The target is a bacillibactin transport regulator from Sphingobacterium spiritivorum, or possibly one domain of it. The binding site is mostly helical, mixing hydrophobic and polar side chains, with loop residues alongside.

Target sequence: MVRAITGQSASNFIYQHLLAEAKSNLVQSDDTIAQIAARLRFSDQSYFGRFFRKHAGMTPAQFRQQHTQAI

Starting antibody Fv: VH: QVQLVQSGAEVKKPGASVKVSCKASGYNFRFFLINWVRQAPGQGLEWMGWIFPGIGETNYAQKVQGRVTMTADTSTSTAYMDLRSLRSDDTAVYYCARFPLTGATSEEFLKSVWGQGTTVTVSS VL: DIVMTQTPLSLSVTPGQPASISCKSSQSLLDSNGNTHLYWYLQKPGQPPQLLIYEVSNRASGVPDRFSGSGSGTDFTLKISRVEAEDVGIYYCMQGLNVPFTFGQGTKVEIK

A model of the two together, with the target as the first chain:
Amino acid sequence: MVRAITGQSASNFIYQHLLAEAKSNLVQSDDTIAQIAARLRFSDQSYFGRFFRKHAGMTPAQFRQQHTQAI
Amino acid sequence: QVQLVQSGAEVKKPGASVKVSCKASGYNFRFFLINWVRQAPGQGLEWMGWIFPGIGETNYAQKVQGRVTMTADTSTSTAYMDLRSLRSDDTAVYYCARFPLTGATSEEFLKSVWGQGTTVTVSS
Amino acid sequence: DIVMTQTPLSLSVTPGQPASISCKSSQSLLDSNGNTHLYWYLQKPGQPPQLLIYEVSNRASGVPDRFSGSGSGTDFTLKISRVEAEDVGIYYCMQGLNVPFTFGQGTKVEIK
Repeated sequence: MVRAITGQSASNFIYQHLLAEAKSNLVQSDDTIAQIAARLRFSDQSYFGRFFRKHAGMTPAQFRQQHTQAI
Repeated sequence: QVQLVQSGAEVKKPGASVKVSCKASGYNFRFFLINWVRQAPGQGLEWMGWIFPGIGETNYAQKVQGRVTMTADTSTSTAYMDLRSLRSDDTAVYYCARFPLTGATSEEFLKSVWGQGTTVTVSS
Repeated sequence: DIVMTQTPLSLSVTPGQPASISCKSSQSLLDSNGNTHLYWYLQKPGQPPQLLIYEVSNRASGVPDRFSGSGSGTDFTLKISRVEAEDVGIYYCMQGLNVPFTFGQGTKVEIK
């Protein structure tokens, strides 16, 4: 059973889960970046953008563009 | 606006069980750990475990492993802590809490909130 | 388990004077990303704990600037530059690096 056993591991676990949800919303819906940020309880789009860039390595818009064009 | 509201005080006999509820509001319950911490009378704080409500994953302190079950109901945004085979040294105030996430820069992930506490008294 | 040791366990302070609380961990609280998992809480009489300092030195929202945290590795300090009446309570350090998350014994701060 894979389980977080440290505070760092728990934080990474949560961030990875949150990032996966963000990626799913970006690819599987036409919602605006602002709408996705609000659904995931970010205080505003700027904070969501910084979170997403930090953990995904690119902006939400770039990610959506790359993954919709790949289809 | 982020709030954790707990169920009321309980008086139990040794060998019984107690189930404490913790209702969350003001944030997306699925995405943040709920920690359970207890405090015996006149004593310090003791971490009991956490649950990640989004997928139901748990981690329990070894001292209570086997006697505790932590669950979450995402439809009601409520976490539960069920402690079985109660002993007199389980007498404590039980807190649910959201801790800040390490390495976060967003204010939403740095919020810390504790429930008001639930007094559980175990006496014969 | 990581043991957190606080000193002193009790502190009686004249209003307006500084206070200093030490917290030592049995192992480094630094993670591989450079974050240090050390937190300070205040539990005022009759209340649940409230966060004062996260990650060694960062004040939580709404915490007055008379509270400051410092330290690294295994040695940490909370300072109150001028103790006020509302600062009365029990101060706890906590490590969030490894489960089980653990707290110091607490330092009771009183006004004399």

Numbering runs sequentially along each chain. All structures and outcomes here are model predictions, and experiments might show otherwise. Each variant is compared with the parent sequence, the best so far. The first parent has no reliably modelled position on the target.

## Light V99→M

What does light V99→M do in CDR-L3?

Result: Predicted binding is reduced. Methionine is longer and more flexible than valine, but neither version docks reliably, so contacts cannot explain the loss.

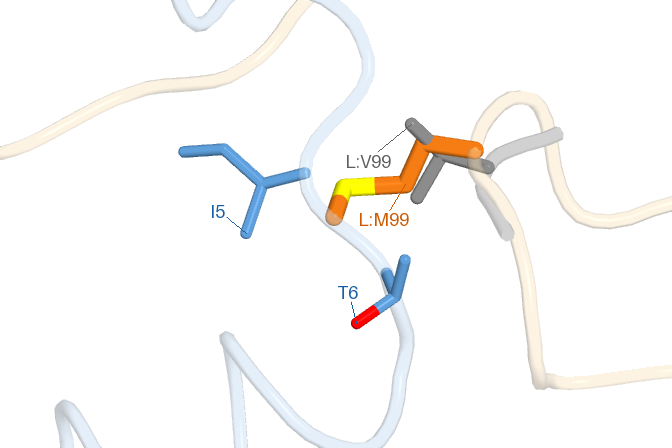
Light V99→M with target I5 and T6; close-ups show the old side chain gray, the new one orange and target residues blue. Here and below, any dashes link polar atoms that lie close in one sampled model; the discussion ignores those that don't recur across predictions.

## Heavy G26→E

Does heavy G26→E, adding a charge to CDR-H1, matter?

Result: Predicted binding is essentially unchanged. The binder's placement stays uncertain, and the parent sequence is kept.

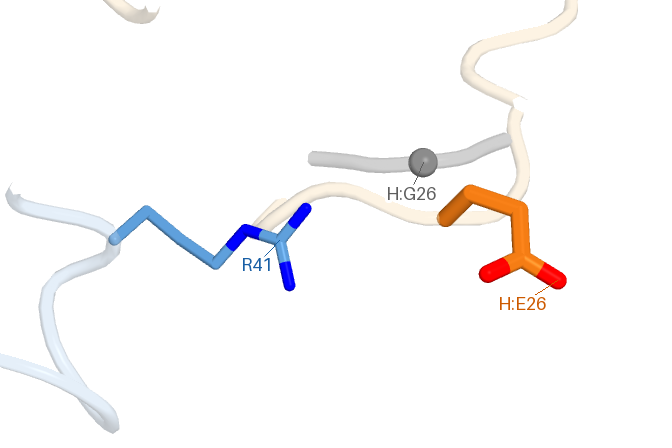
Heavy G26→E with target R41.

## Light S32→I and H37→T

How do light S32→I and H37→T fare together in CDR-L1?

Result: The pair makes little difference to predicted binding and is not kept. Light I32 lies against target Q8, while light T37 finds no consistent partner.

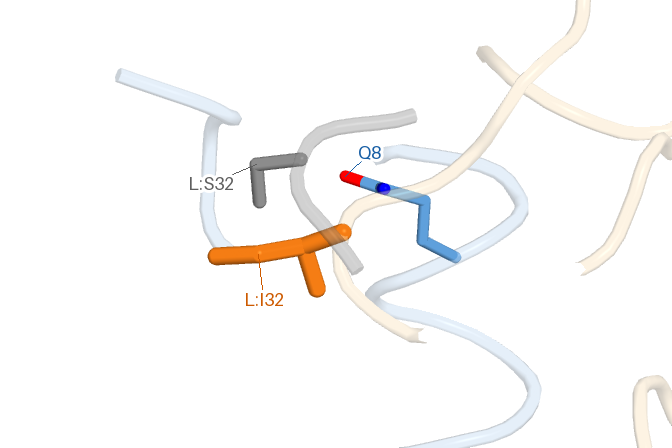
Light S32→I with target Q8.

## Light N98→S and F101→L

What follows from shrinking two CDR-L3 side chains with light N98→S and F101→L?

Result: Together they are expected to hurt. Docking remains unresolved, and neither substitution can be singled out.

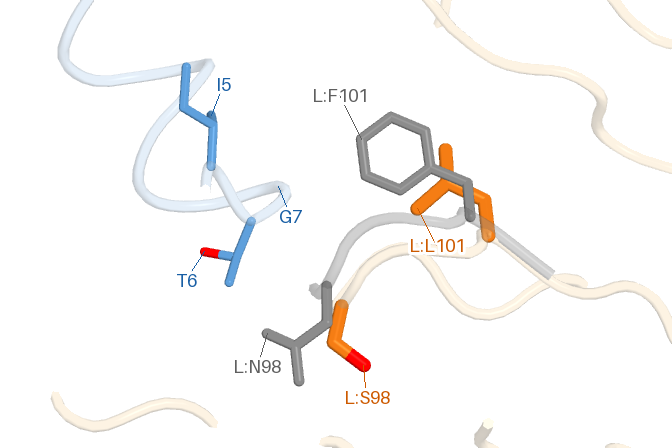
Light N98→S and F101→L with target I5, T6 and G7.

## Heavy L101→Y

How does CDR-H3 take heavy L101→Y?

Result: Predicted binding falls. Tyrosine brings bulk and a hydroxyl, though no dependable structure shows whether either is responsible.

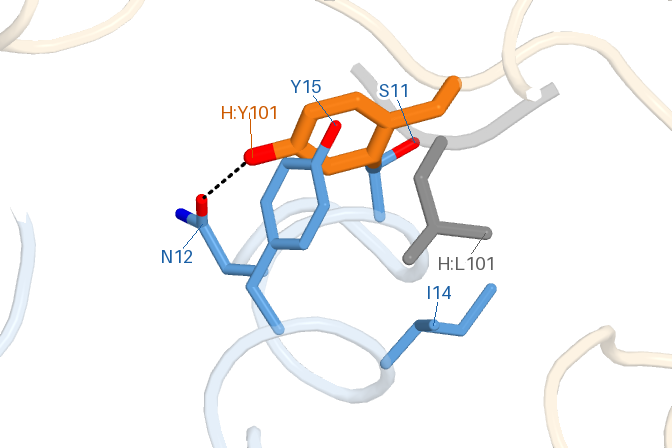
Heavy L101→Y with target S11, N12, I14 and Y15.

## Heavy R30→Q

What happens when heavy R30→Q removes a positive charge from CDR-H1?

Result: It is expected to hurt. The charge may be useful, but its partner cannot be identified while the binding geometry is unsettled.

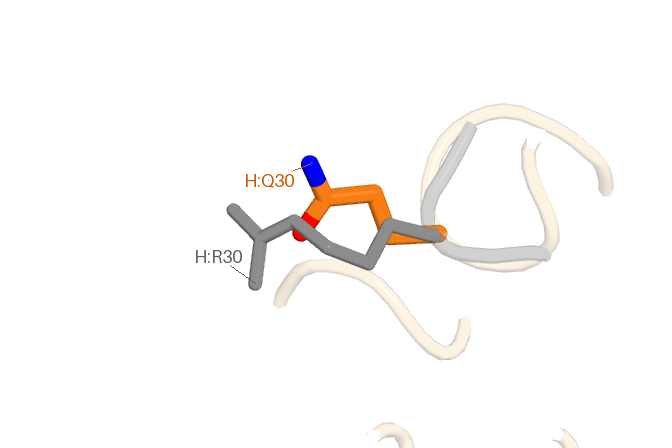
Heavy R30→Q, with the old binder laid onto the new pose and no target residue close enough to draw.

## Heavy F31→D

What comes of heavy F31→D in CDR-H1?

Result: Predicted binding is reduced. Trading an aromatic ring for a small acid plausibly sacrifices hydrophobic surface, although neither version is placed with certainty.

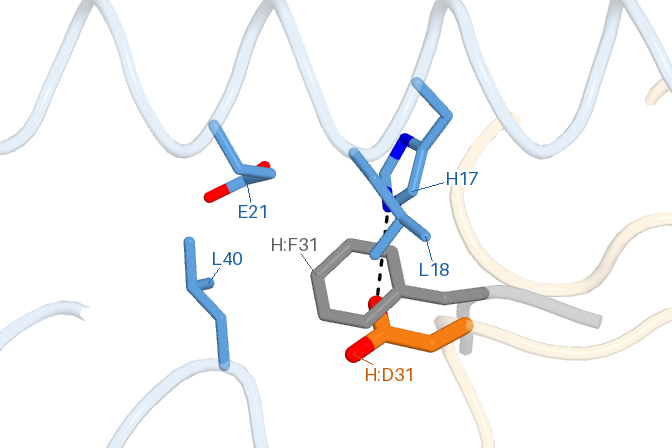
Heavy F31→D with target H17, L18, E21 and L40.

## Heavy L33→V

Does heavy L33→V, one carbon smaller, make a difference in CDR-H1?

Result: It lowers predicted binding. Valine's shorter reach could be the cause, but there are no trustworthy contacts to confirm that.

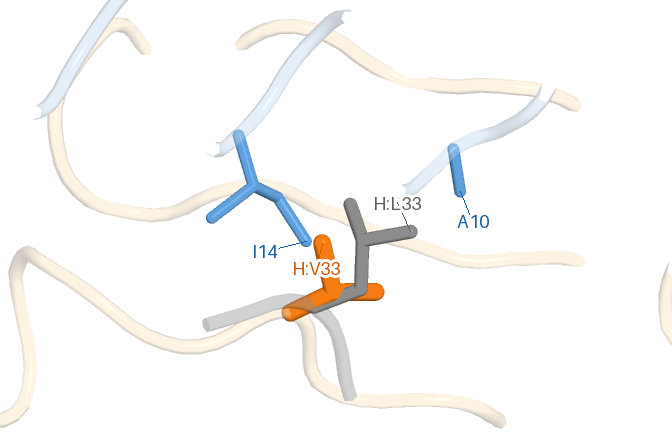
Heavy L33→V with target A10 and I14.

## Heavy L101→W and light N98→S

What about combining heavy L101→W in CDR-H3 with light N98→S in CDR-L3?

Result: The combination is expected to hurt, and docking is still uncertain. Both aromatic replacements of heavy L101 have now lost, which may suggest limited room, though light N98→S could contribute here.

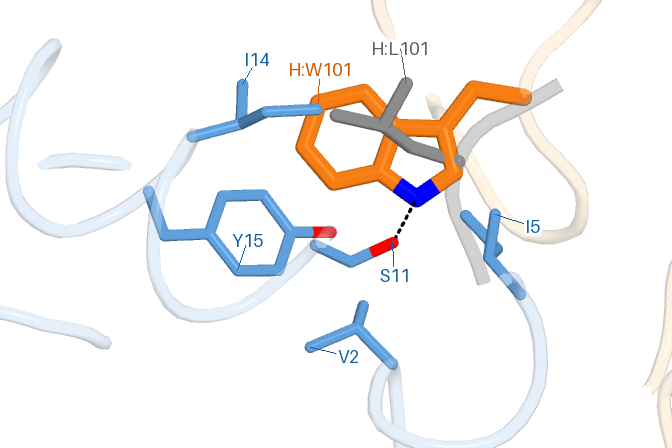
Heavy L101→W with target V2, I5, S11, I14 and Y15.

## Heavy T102→S and light L97→F

How does heavy T102→S in CDR-H3 perform alongside light L97→F in CDR-L3?

Result: Predicted binding is improved, and both enter the parent sequence. The binder now takes a defined position. The heavy S102 backbone hydrogen-bonds to target S11 and Y15, and the light F97 backbone to that of target G7. Since these bonds use the binder's main chain, the new side chains may act by shaping the loops. Neither can take the credit alone.

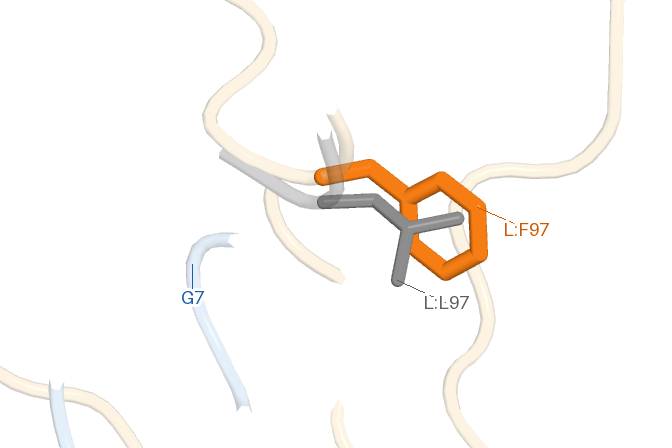
Light L97→F with target G7.

## Light H37→T

What does light H37→T do by itself in CDR-L1?

Result: Predicted binding holds about level, and the substitution is not adopted. Histidine rests against target G7 and Q8, whereas threonine makes no lasting contact. A new hydrogen bond from light N33 to target Q8 may compensate.

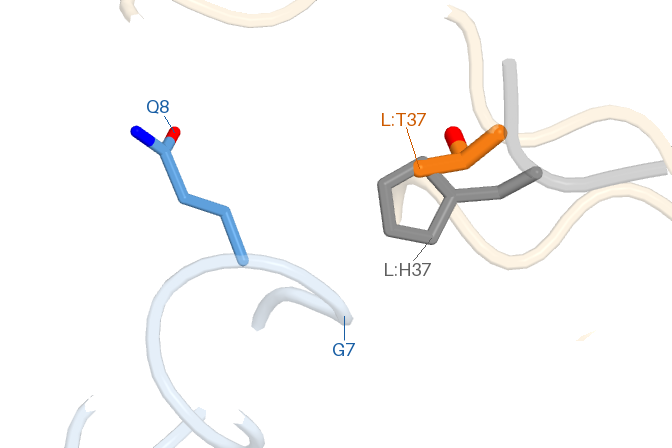
Light H37→T with target G7 and Q8.

## Heavy F31→P

How does heavy F31→P affect CDR-H1?

Result: It is expected to hurt. Phenylalanine lies against target H17, L18 and E21, and with proline the binder loses its defined position. Both proline and the earlier aspartate lack the broad aromatic face, which probably matters here.

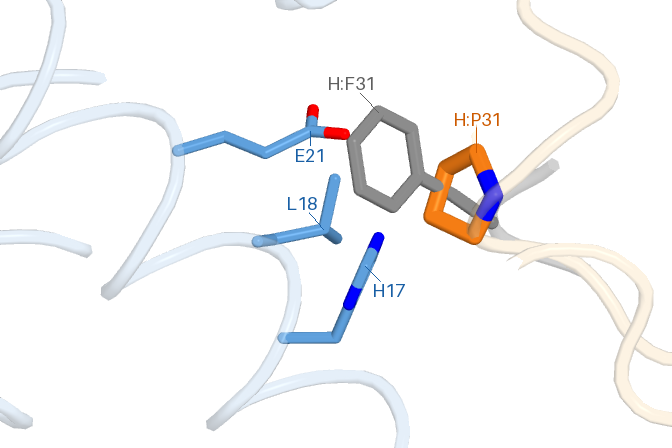
Heavy F31→P with target H17, L18 and E21.

## Heavy F109→L

What is the effect of heavy F109→L in CDR-H3?

Result: Predicted binding is reduced. Phenylalanine nestles among target Y15, L18, F42 and F51, while leucine only grazes Y15, L18 and F51. Though hydrophobic, it seems too small to fill this aromatic pocket.

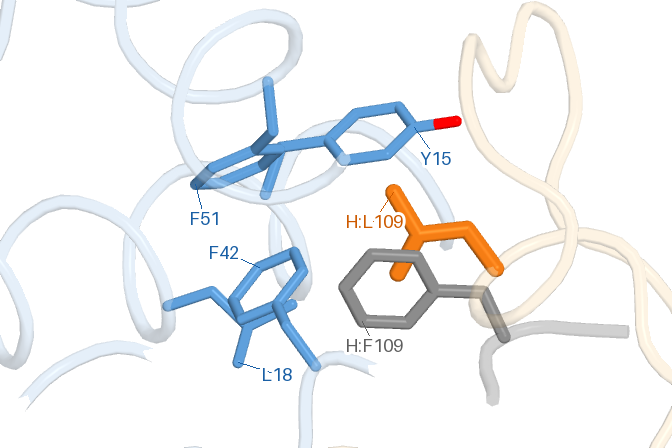
Heavy F109→L with target Y15, L18, F42 and F51.

## Light S32→I

How does light S32→I fare alone in CDR-L1?

Result: Predicted binding drops sharply. Serine hydrogen-bonds to target Q8, which the isoleucine side chain cannot do, and the variant no longer docks reliably. The earlier pair containing this substitution was neutral, perhaps because that parent had no settled interface to lose.

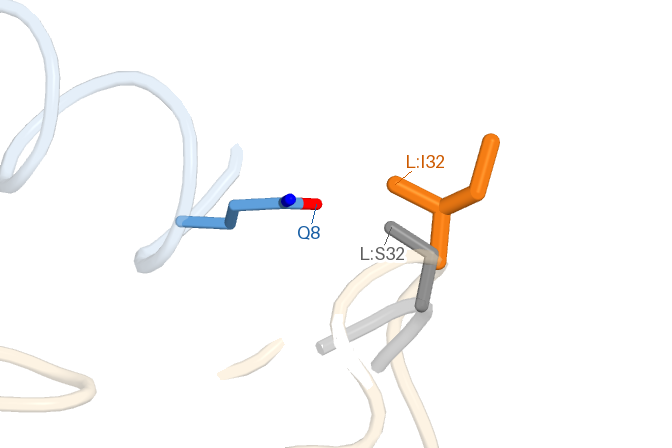
Light S32→I with target Q8.

## Heavy G103→D

What happens when heavy G103→D puts an acid into CDR-H3?

Result: It is expected to help and joins the parent sequence. The backbone hydrogen bond to target K54 persists. Heavy S102 gains a hydrogen bond to target S11, while heavy A104 loses its backbone bond to target Y15. Aspartate may steady the loop or suit the nearby lysine's charge, but no salt bridge appears.

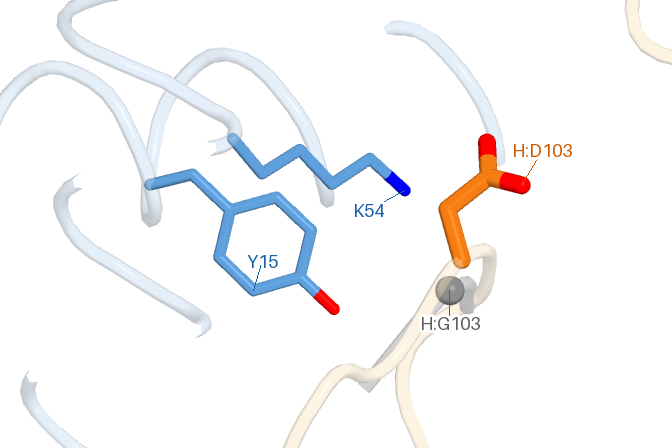
Heavy G103→D with target Y15 and K54.

## Heavy F109→Y

What does the added hydroxyl of heavy F109→Y do in CDR-H3?

Result: Predicted binding is greatly reduced. The packing against target Y15, L18, F42 and F51 gives way to an uncertain placement of the binder. Taken with the leucine variant, this suggests a snug pocket that needs a ring but cannot accommodate a polar tip.

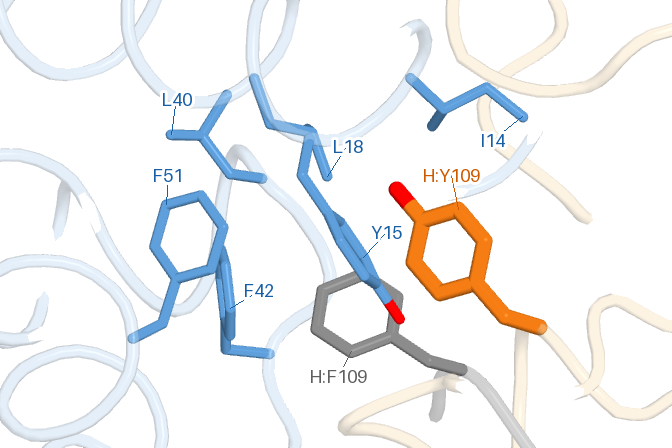
Heavy F109→Y with target I14, Y15, L18, L40, F42 and F51.

## Heavy E108→D

Does shortening a CDR-H3 acid with heavy E108→D matter?

Result: Predicted binding is improved, and the substitution is kept. Glutamate only brushes target R41. Aspartate settles against target F42 and S43, hydrogen-bonding to both the backbone and side chain of S43. With the charge unchanged, the gain probably comes from better placement of the carboxylate.

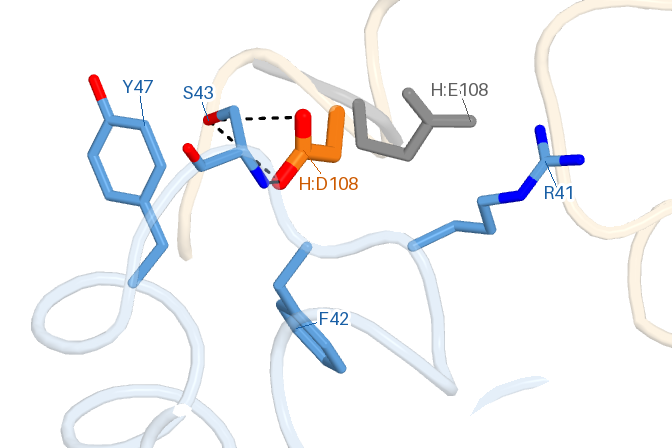
Heavy E108→D with target R41, F42, S43 and Y47.

## The resulting design

The best design carries heavy T102→S, G103→D and E108→D, plus light L97→F. Its predicted binding is far better than the starting antibody's, and its interface is modelled with confidence.

Final sequence: VH: QVQLVQSGAEVKKPGASVKVSCKASGYNFRFFLINWVRQAPGQGLEWMGWIFPGIGETNYAQKVQGRVTMTADTSTSTAYMDLRSLRSDDTAVYYCARFPLSDATSEDFLKSVWGQGTTVTVSS VL: DIVMTQTPLSLSVTPGQPASISCKSSQSLLDSNGNTHLYWYLQKPGQPPQLLIYEVSNRASGVPDRFSGSGSGTDFTLKISRVEAEDVGIYYCMQGFNVPFTFGQGTKVEIK

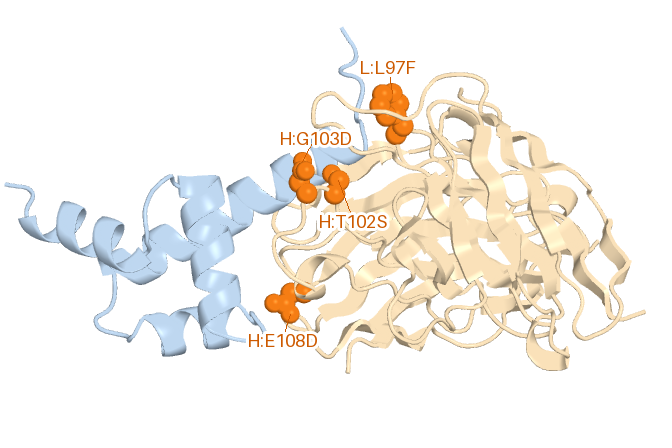
The whole final complex, with the target pale blue, the binder pale orange and side chains that differ from the start as orange spheres.

## What the target wants

The predictions favor a hydrophobic core with closely fitted polar contacts around it. Phenylalanine is preferred at heavy 109, in the pocket of target Y15, L18, F42 and F51, and at heavy 31, against target H17, L18 and E21. Leucine suits heavy 33 and 101, both touching target I14. Heavy F52 and I55 extend the packing to target F13, though neither was varied.

Among polar positions, the models favor aspartate at heavy 108 for target S43, aspartate at heavy 103 near target K54, and serine at light 32 for target Q8. Heavy R30 forms a salt bridge with target E21, which may explain why glutamine fared worse. Backbone hydrogen bonds add anchors from light G96 and F97 to target G7, light V99 to target I5, and heavy S102 to target S11 and Y15. Heavy S102 and light F97 are supported only as a pair.

The predictions argue most strongly against tyrosine at heavy 109 and, once the interface has formed, isoleucine at light 32. They also disfavor smaller residues at heavy 31, 33 and 109, tyrosine at heavy 101 and methionine at light 99.